# Nanobody mutations against a Labilibaculum STAS/SEC14 domain-containing protein

The target is a STAS/SEC14 domain-containing protein from Labilibaculum.

Target sequence: MNVELIGRIDFKEMSAYCEKISKDNNLPGSLRILEDATLAVFDFDIDKVDQINQIMVSRIAGNRIIIHALLRTEPISTAYGMISEMANTDPRYNAKVFSTWQIAMDWLQSR

Starting nanobody, numbered sequentially: QVQLQESGGGLVQAGGSLRLSCAASGNDFSRYSYGWYRQAPGKEREFVAAILSDGRAGYADSVKGRFTISRDNAKNTVYLQMNSLKPEDTAVYYCASLNPVYWGQGTQVTVSS

Co-folded model of the target and the binder:
Amino acid sequence: MNVELIGRIDFKEMSAYCEKISKDNNLPGSLRILEDATLAVFDFDIDKVDQINQIMVSRIAGNRIIIHALLRTEPISTAYGMISEMANTDPRYNAKVFSTWQIAMDWLQSR
Amino acid sequence: QVQLQESGGGLVQAGGSLRLSCAASGNDFSRYSYGWYRQAPGKEREFVAAILSDGRAGYADSVKGRFTISRDNAKNTVYLQMNSLKPEDTAVYYCASLNPVYWGQGTQVTVSS
């Protein structure tokens, strides 16, 4: 599954996206996501990344496993991704930040 | 407004260590998150490490295990401990506040082989 985030992404938009990928019944139980946010600017306090992660994990449907590759090239948006990777405590959700598409794809395929 | 002043840069041999400091003023330091970034000649500025207001830290893959970011809220200061330095770590290192973003002036780190 490939996702592209473009432009200014506020807290409500990010929250809605996280709810969709965690609970949409049309998505598979083993969900691999390449999220390309190389053209995105996150317009919410970086300290709210925990709340975003909590929205993700509290709404994971059934036994869904989510493998989430976060593609980032902008320095500030990379910090948001790194905090998201670090803040995760639920084994059903696995996130990692990458700077190149090929390395992100290789990681997704090996999981 | 917020002012950030880096210090501790210099010339060091490969395998050596340096500790960078970033003194912050003009805000309530304990409420904010901070990061270290670097820019080598002819390259784009890149993320190195970030530390949240609650003390949690994240690192770029290229520096994990070698660099440690920390903060001292009593001194309004952020640190970057850099161990096992390599020539590719040569750059101007910038401190920044995160959301809102304010940049420091930068401090040069040069790692000789």
């Amino acid at each position: 599954m490939n996702v592209e985030l473009i432009g200014r992404i506020d807290f409500k938009e990010m929250s809605a996206y996280c709810e969709k990928i965690s609970k949409d019944n049309n998505l598979p139980g083993s969900l691999r996501i390449l999220e390309d946010a190389t053209l995105a600017v996150f317009d919410f306090d970086i300290d709210k990344v925990d709340q975003i992660n909590q929205i993700m994990v509290s709404r994971i449907a059934g036994n869904r496993i989510i493998i989430h590759a976060l593609l980032r090239t902008e320095p500030i948006s990379t910090a948001y991704g790194m905090i998201s990777e670090m803040a995760n405590t639920d084994p059903r959700y696995n996130a990692k930040v990458f700077s190149t598409w090929q390395i992100a794809m290789d990681w997704l395929q090996s999981r | 407004q917020v002012q950030l002043q880096e210090s501790g840069g210099g010339l060091v041999q490969a395998g050596g260590s340096l500790r960078l400091s970033c003194a912050a003023s003009g805000n309530d330091f304990s409420r904010y998150s901070y990061g270290w970034y670097r820019q080598a000649p002819g390259k784009e500025r890149e993320f190195v490490a970030a530390i949240l207001s609650d003390g949690r830290a994240g690192y770029a893959d290229s520096v994990k295990g070698r660099f440690t970011i920390s903060r001292d809220n009593a001194k309004n200061t952020v640190y970057l401990q850099m161990n096992s330095l390599k020539p590719e770590d040569t750059a101007v290192y910038y401190c920044a506040s995160l959301n809102p973003v304010y940049w420091g002036q930068g401090t040069q780190v040069t790692v000789s082989s």

All structures and binding effects here are model predictions, untested by experiment.

## 1. L52I/R56L

The starting nanobody has no reliable pose, so its CDR2 residues Leu52 and Arg56 have no assignable contacts. With both mutations, predicted affinity increases greatly, and this variant becomes the reference.

Ile52 packs against target Ile46, Asp47 and Ile83, and Leu56 against target Met86 and Ala87. Aliphatic side chains plausibly suit this largely nonpolar helical surface, though neither mutation can be credited alone.

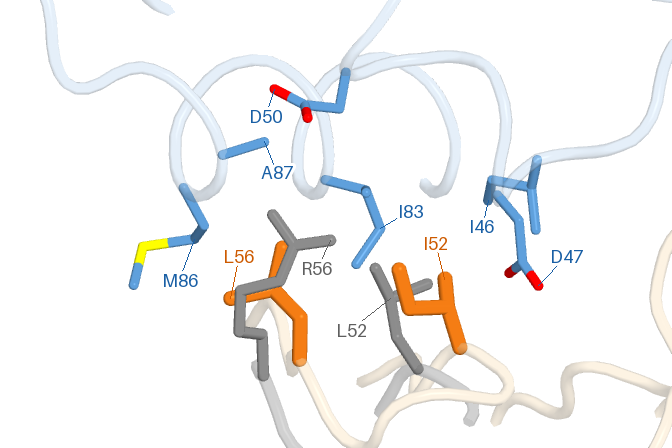
L52I/R56L near target Ile46, Asp47, Ile83 and Met86, with old side chains gray, new ones orange and target residues blue. The close-ups each come from a single predicted structure, whose polar contacts are dashed; the description keeps to bonds found in a majority of the models.

## 2. S33V/I52L/L56R

In CDR1, Ser33 hydrogen-bonds to target Asp47, while Ile52 and Leu56 make the contacts just described. The combination is predicted to impair binding severely.

Val33 touches target Ile46 but cannot hydrogen-bond through its side chain. Leu52 keeps only target Ile83, and Arg56 trades its packing for a salt bridge to target Asp50. That bridge and a new bond from binder Tyr37 to target Pro75 apparently cannot offset the lost contacts.

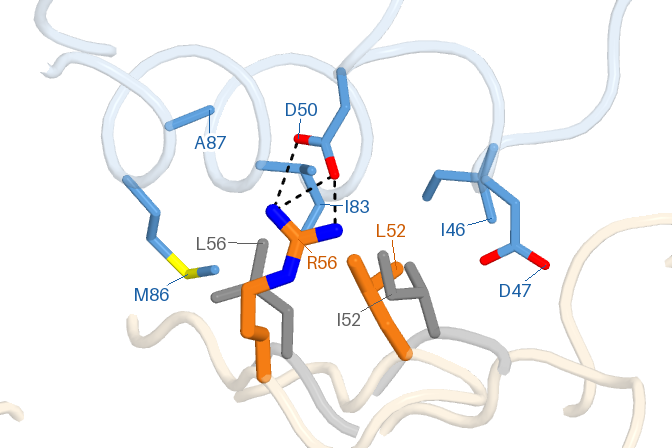
I52L/L56R beside target Ile46, Asp47, Asp50, Ile83 and Met86.

## 3. I52L/L56S

Ile52 bridges target Ile46 and Ile83, and Leu56 covers target Met86 and Ala87. Predicted affinity decreases sharply, and no dependable pose remains. Leucine branches farther from the backbone than isoleucine, so shape may matter at 52, although Ser56 also removes nonpolar surface.

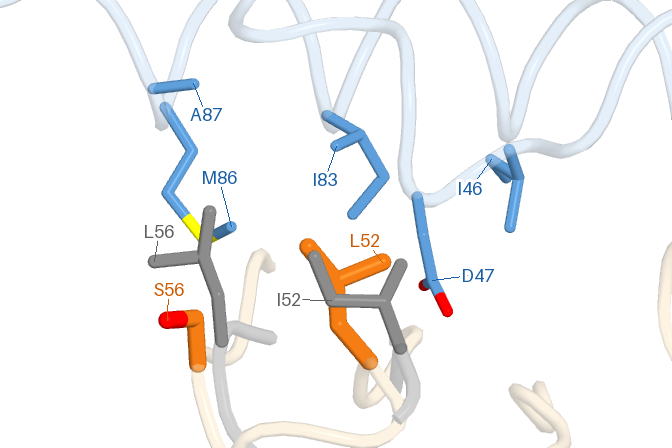
I52L/L56S with target Ile46, Ile83, Met86 and Ala87.

## 4. S33R/L98P

Ser33 bonds to target Asp47, and Leu98 in CDR3 rests on target Ile46 and Ile76. This pair is computed to be highly unfavorable, with no credible placement. Arginine might crowd the serine's site, or proline might distort CDR3.

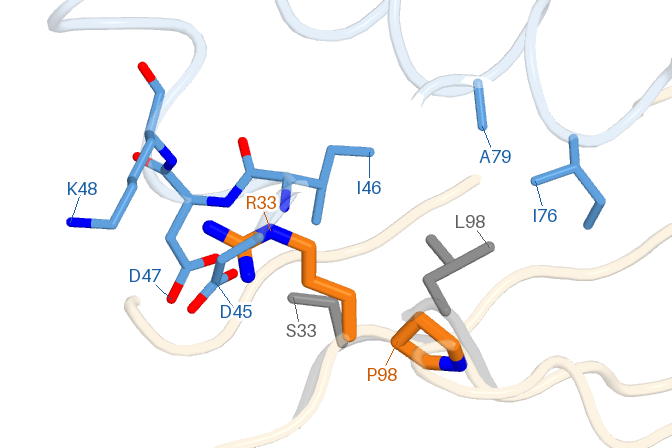
S33R/L98P laid onto the reference pose, near target Asp45, Ile46, Asp47 and Ile76.

## 5. L56G/Y59A/L98F

Leu56 lies on target Met86 and Ala87, Tyr59 in CDR2 grazes target Met82, and Leu98 meets target Ile46 and Ile76. Predicted affinity is essentially unchanged, so the reference stays.

Gly56 only brushes target Ile83, and Ala59 remains marginal. Phe98 extends the packing to target Ala79, while binder Tyr37 and Asn99 gain hydrogen bonds. Gains may balance losses, but Leu56 is evidently dispensable in this combination.

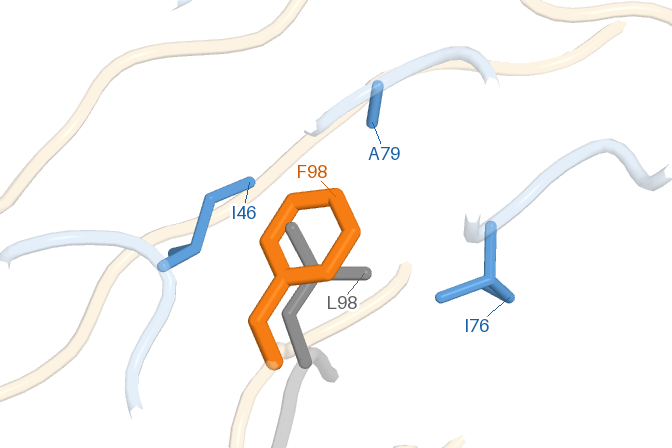
L98F against target Ile46, Ile76 and Ala79.

## 6. S53A/L56P

Ser53 in CDR2 holds target Asp47 through both backbone and side chain, and Leu56 contacts target Met86 and Ala87. The mutations are predicted to impair binding greatly, leaving the pose uncertain. Alanine lacks the bonding hydroxyl and proline restricts the loop, so either could be responsible.

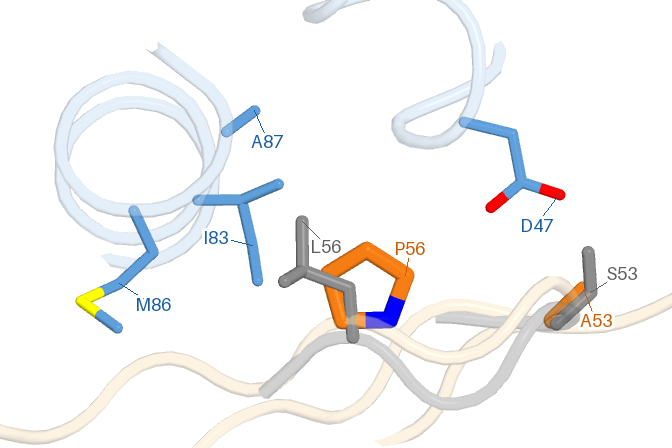
S53A/L56P laid onto the reference pose, near target Asp47, Met86 and Ala87.

## 7. I52L/A57T/N99D

Ile52 occupies its site by target Ile83, and Ala57 in CDR2 skims target Ile83 and Met86. Asn99 in CDR3 bonds to the target's Phe44 backbone and packs on Phe44 and Asp45.

Predicted affinity decreases steeply, and the model finds no convincing pose. Asp99 would bring negative charge to an acidic loop, though Leu52 and Thr57 cloud the attribution.

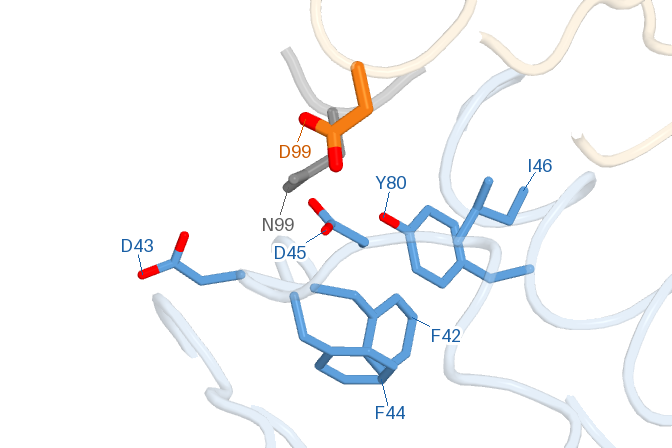
N99D beside target Asp43, Phe44 and Asp45.

## 8. S33R/L56F

Ser33 offers its hydroxyl to target Asp47, and Leu56 sits against target Met86 and Ala87. The variant is computed to be strongly unfavorable.

Yet Arg33 forms salt bridges with target Asp45 and Asp47, and Phe56 keeps leucine's partners. These contacts do not explain the result, a reminder that salt bridges alone are a poor guide.

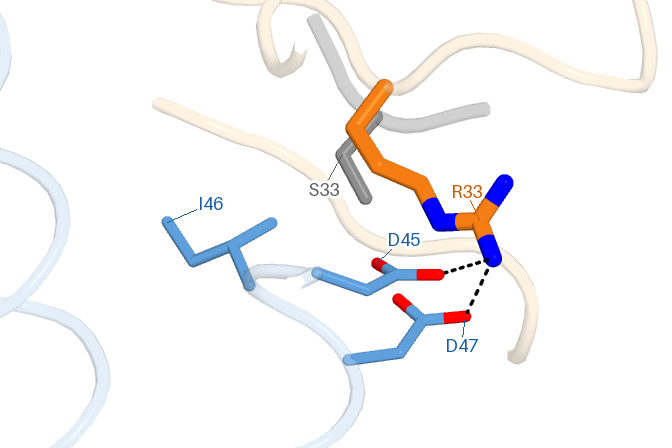
S33R with target Asp45, Ile46 and Asp47.

## 9. I52F/L56R

Ile52 and Leu56 together cover the target patch spanning Ile46, Ile83 and Met86. Replacing them brings a large decrease in predicted affinity and no trustworthy pose. A rigid ring may fit poorly at 52, and Arg56 puts charge by a nonpolar surface.

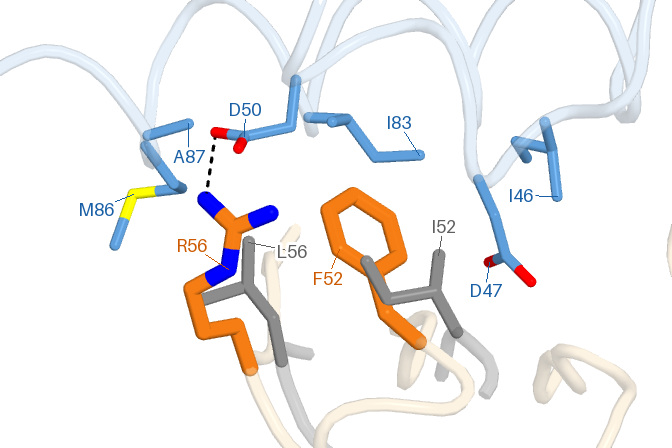
I52F/L56R near target Ile46, Ile83, Met86 and Ala87.

## 10. I52L/L56R/L98D

Ile52 and Leu56 pack around target Ile83 and Met86, and Leu98 meets target Ile46 and Ile76. This set is predicted to impair binding heavily, with no settled placement. It restores the starting CDR2, which may be explanation enough, and adds a carboxylate facing nonpolar residues.

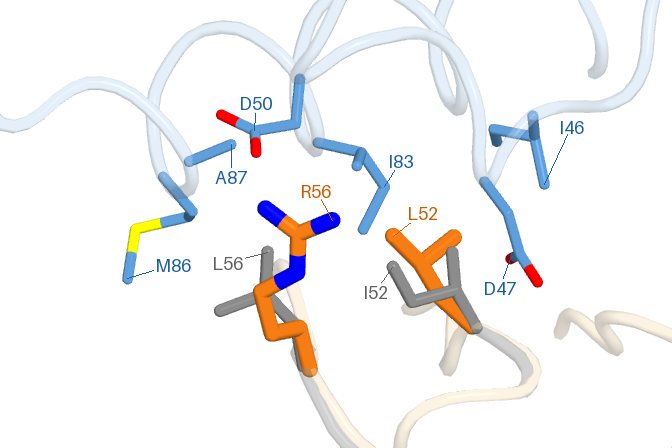
I52L/L56R laid onto the reference pose, near target Ile46, Ile83 and Met86.

## 11. A50D/Y59L

Binder Ala50 in CDR2 packs against target Ile83, while Tyr59 scarcely reaches target Met82. The pair is computed to be very unfavorable, and its pose is unresolved. Burying a charge against Ile83 seems a likelier cause than altering the marginal contact at 59.

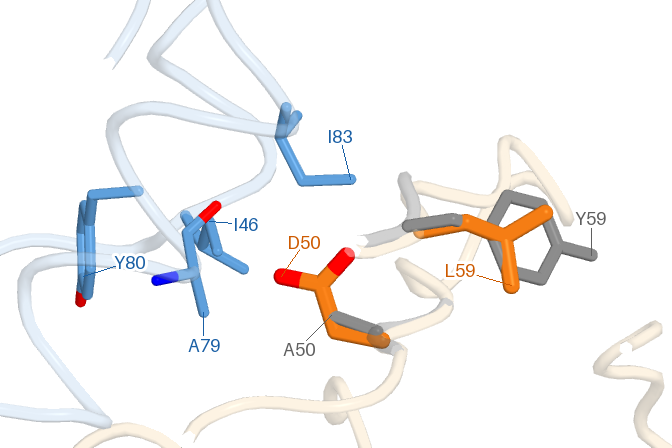
A50D/Y59L laid onto the reference pose, near target Ile46, Ala79, Tyr80 and Ile83.

## 12. S53V/N99D

Ser53 bonds to target Asp47, and Asn99 to the target's Phe44 backbone. Predicted affinity decreases markedly, without a reliable pose. Valine removes a hydroxyl, while aspartate loses the amide donor and could repel target Asp43 and Asp45.

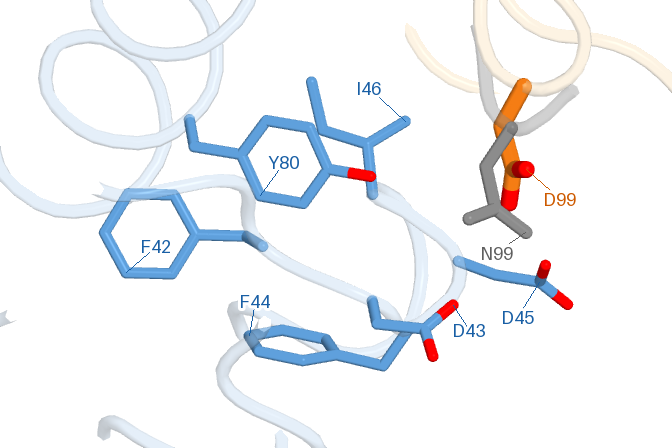
N99D at the target loop containing Asp43, Phe44 and Asp45.

## 13. S33Y/I52H

Ser33 and Ile52 both meet target Asp47, with Ile52 also touching target Ile46 and Ile83. These mutations are predicted to impair binding substantially, and placement is uncertain. Two rings may be hard to accommodate around the same aspartate.

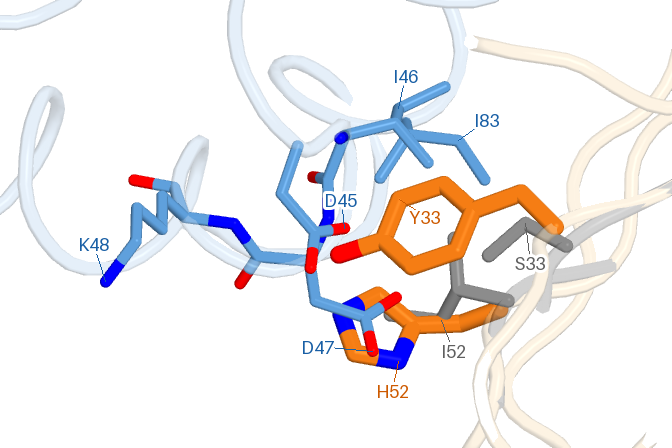
S33Y/I52H laid onto the reference pose, near target Ile46, Asp47 and Ile83.

## 14. I52R/N99W

Ile52 packs on target Ile46, Asp47 and Ile83, and Asn99 lies along target Phe44 and Asp45. Predicted affinity increases, making this the new reference.

Arg52 retains that packing, presumably through its aliphatic stem, and adds salt bridges to target Asp47 and Asp50. Trp99 spreads across target Asp43, Phe44 and Asp45 and hydrogen-bonds to Asp43. Either could drive the gain, which comes despite losing binder Ser33's bond, Ser53's backbone bond and Lys64's salt bridge to target Glu85.

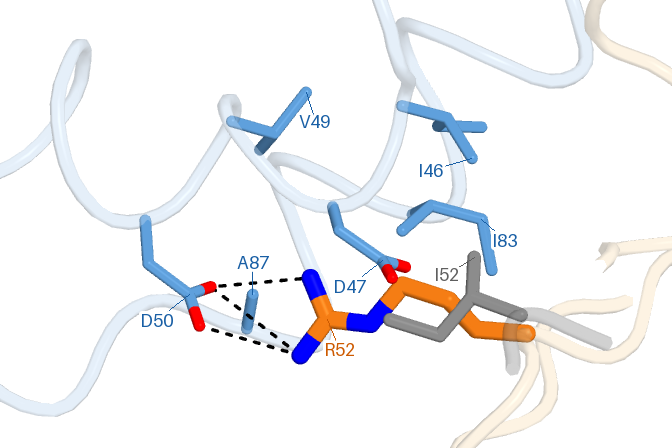
I52R among target Ile46, Asp47, Asp50 and Ile83.

## 15. R52M/S53F/Y59M

Arg52 pairs with target Asp47 and Asp50, Ser53 still bonds to Asp47 through its side chain, and Tyr59 grazes target Met82. The variant is computed to be strongly unfavorable.

Met52 preserves the packing without the salt bridges, Phe53 merely rests on target Asp47, and Met59 stays peripheral. Trp99 also loses its hydrogen bond. Stripping Asp47 of polar partners is a plausible cause.

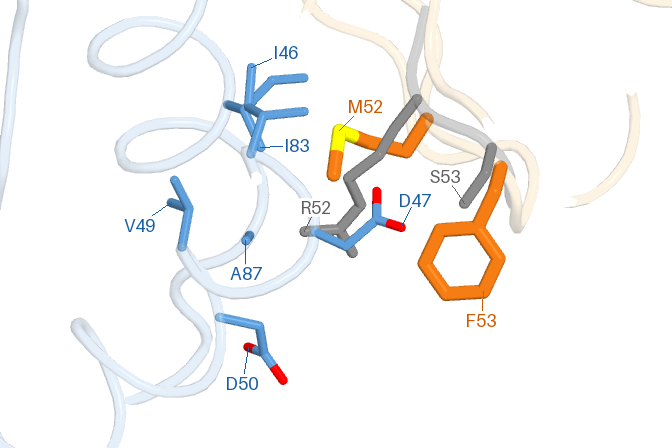
R52M/S53F near target Ile46, Asp47, Asp50 and Ile83.

## 16. R52I/Y59E/L98S

Arg52 combines packing with salt bridges to target Asp47 and Asp50, Tyr59 skims target Met82, and Leu98 now touches target Ile46 and Ala79. Together the mutations are predicted to improve binding, and all are kept.

Ile52 packs on target Ile46, Asp47 and Ile83, while the Ser33 bond and Ser53 backbone bond to Asp47 return. These may compensate for the lost salt bridges. Glu59 remains marginal and Ser98 touches only target Ile46, so their contacts offer no clear explanation.

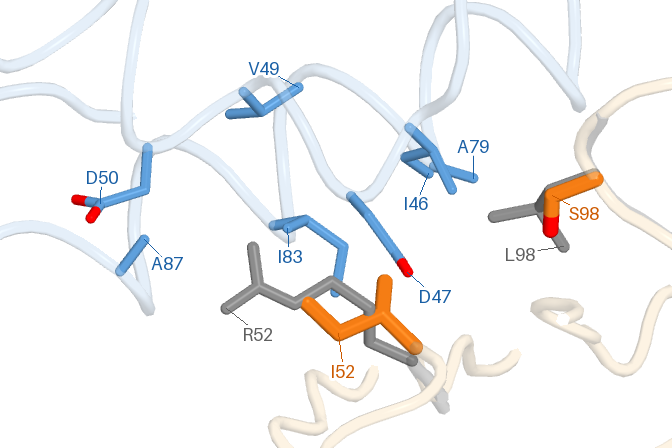
R52I/L98S with target Ile46, Asp47, Ala79 and Ile83.

## The best design and what the target favors

Variant 16 is best overall. It carries L52I/R56L/Y59E/L98S/N99W, with a confidently modelled interface and far higher predicted affinity than the start.

Final sequence: QVQLQESGGGLVQAGGSLRLSCAASGNDFSRYSYGWYRQAPGKEREFVAAIISDGLAGEADSVKGRFTISRDNAKNTVYLQMNSLKPEDTAVYYCASSWPVYWGQGTQVTVSS

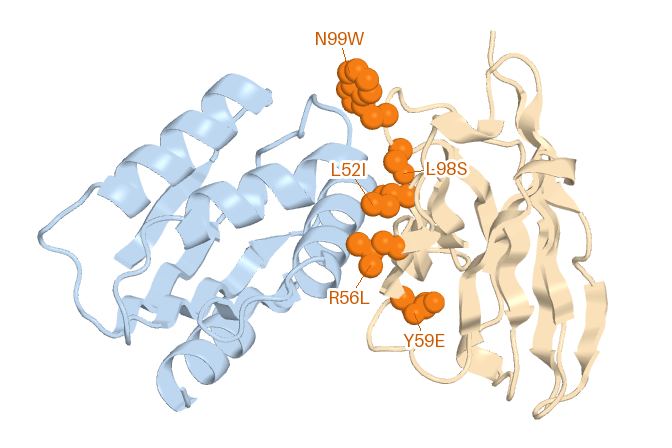
The final complex, with the target pale blue, the binder pale orange and side chains that differ from the start as orange spheres.

The predictions favor nonpolar packing on target Ile46 and Ile83, with polar partners for neighboring Asp47. At binder position 52, isoleucine provides the packing and arginine can provide both. Small Ala50 fits against target Ile83, and serines at 33 and 53 supply hydrogen bonds. Leu56 suits target Met86 and Ala87, though glycine is tolerated in one combination.

In CDR3, the favored designs lay Trp99 across the target's Asp43–Asp45 loop, while position 98 accepts leucine, phenylalanine or serine. Position 59 is peripheral. Framework residues Tyr37, Phe47 and Trp103 add aromatic packing along the target's Pro75–Met82 stretch, and Asp61 and Lys64 pair with target Lys96 and Glu85, respectively.

The predictions argue against aspartate at binder positions 50, 98 or 99, proline at 56 or 98, leucine or rings at 52, and replacing either serine at 33 or 53. Every mutation comes with others, so these preferences remain inferences from combinations.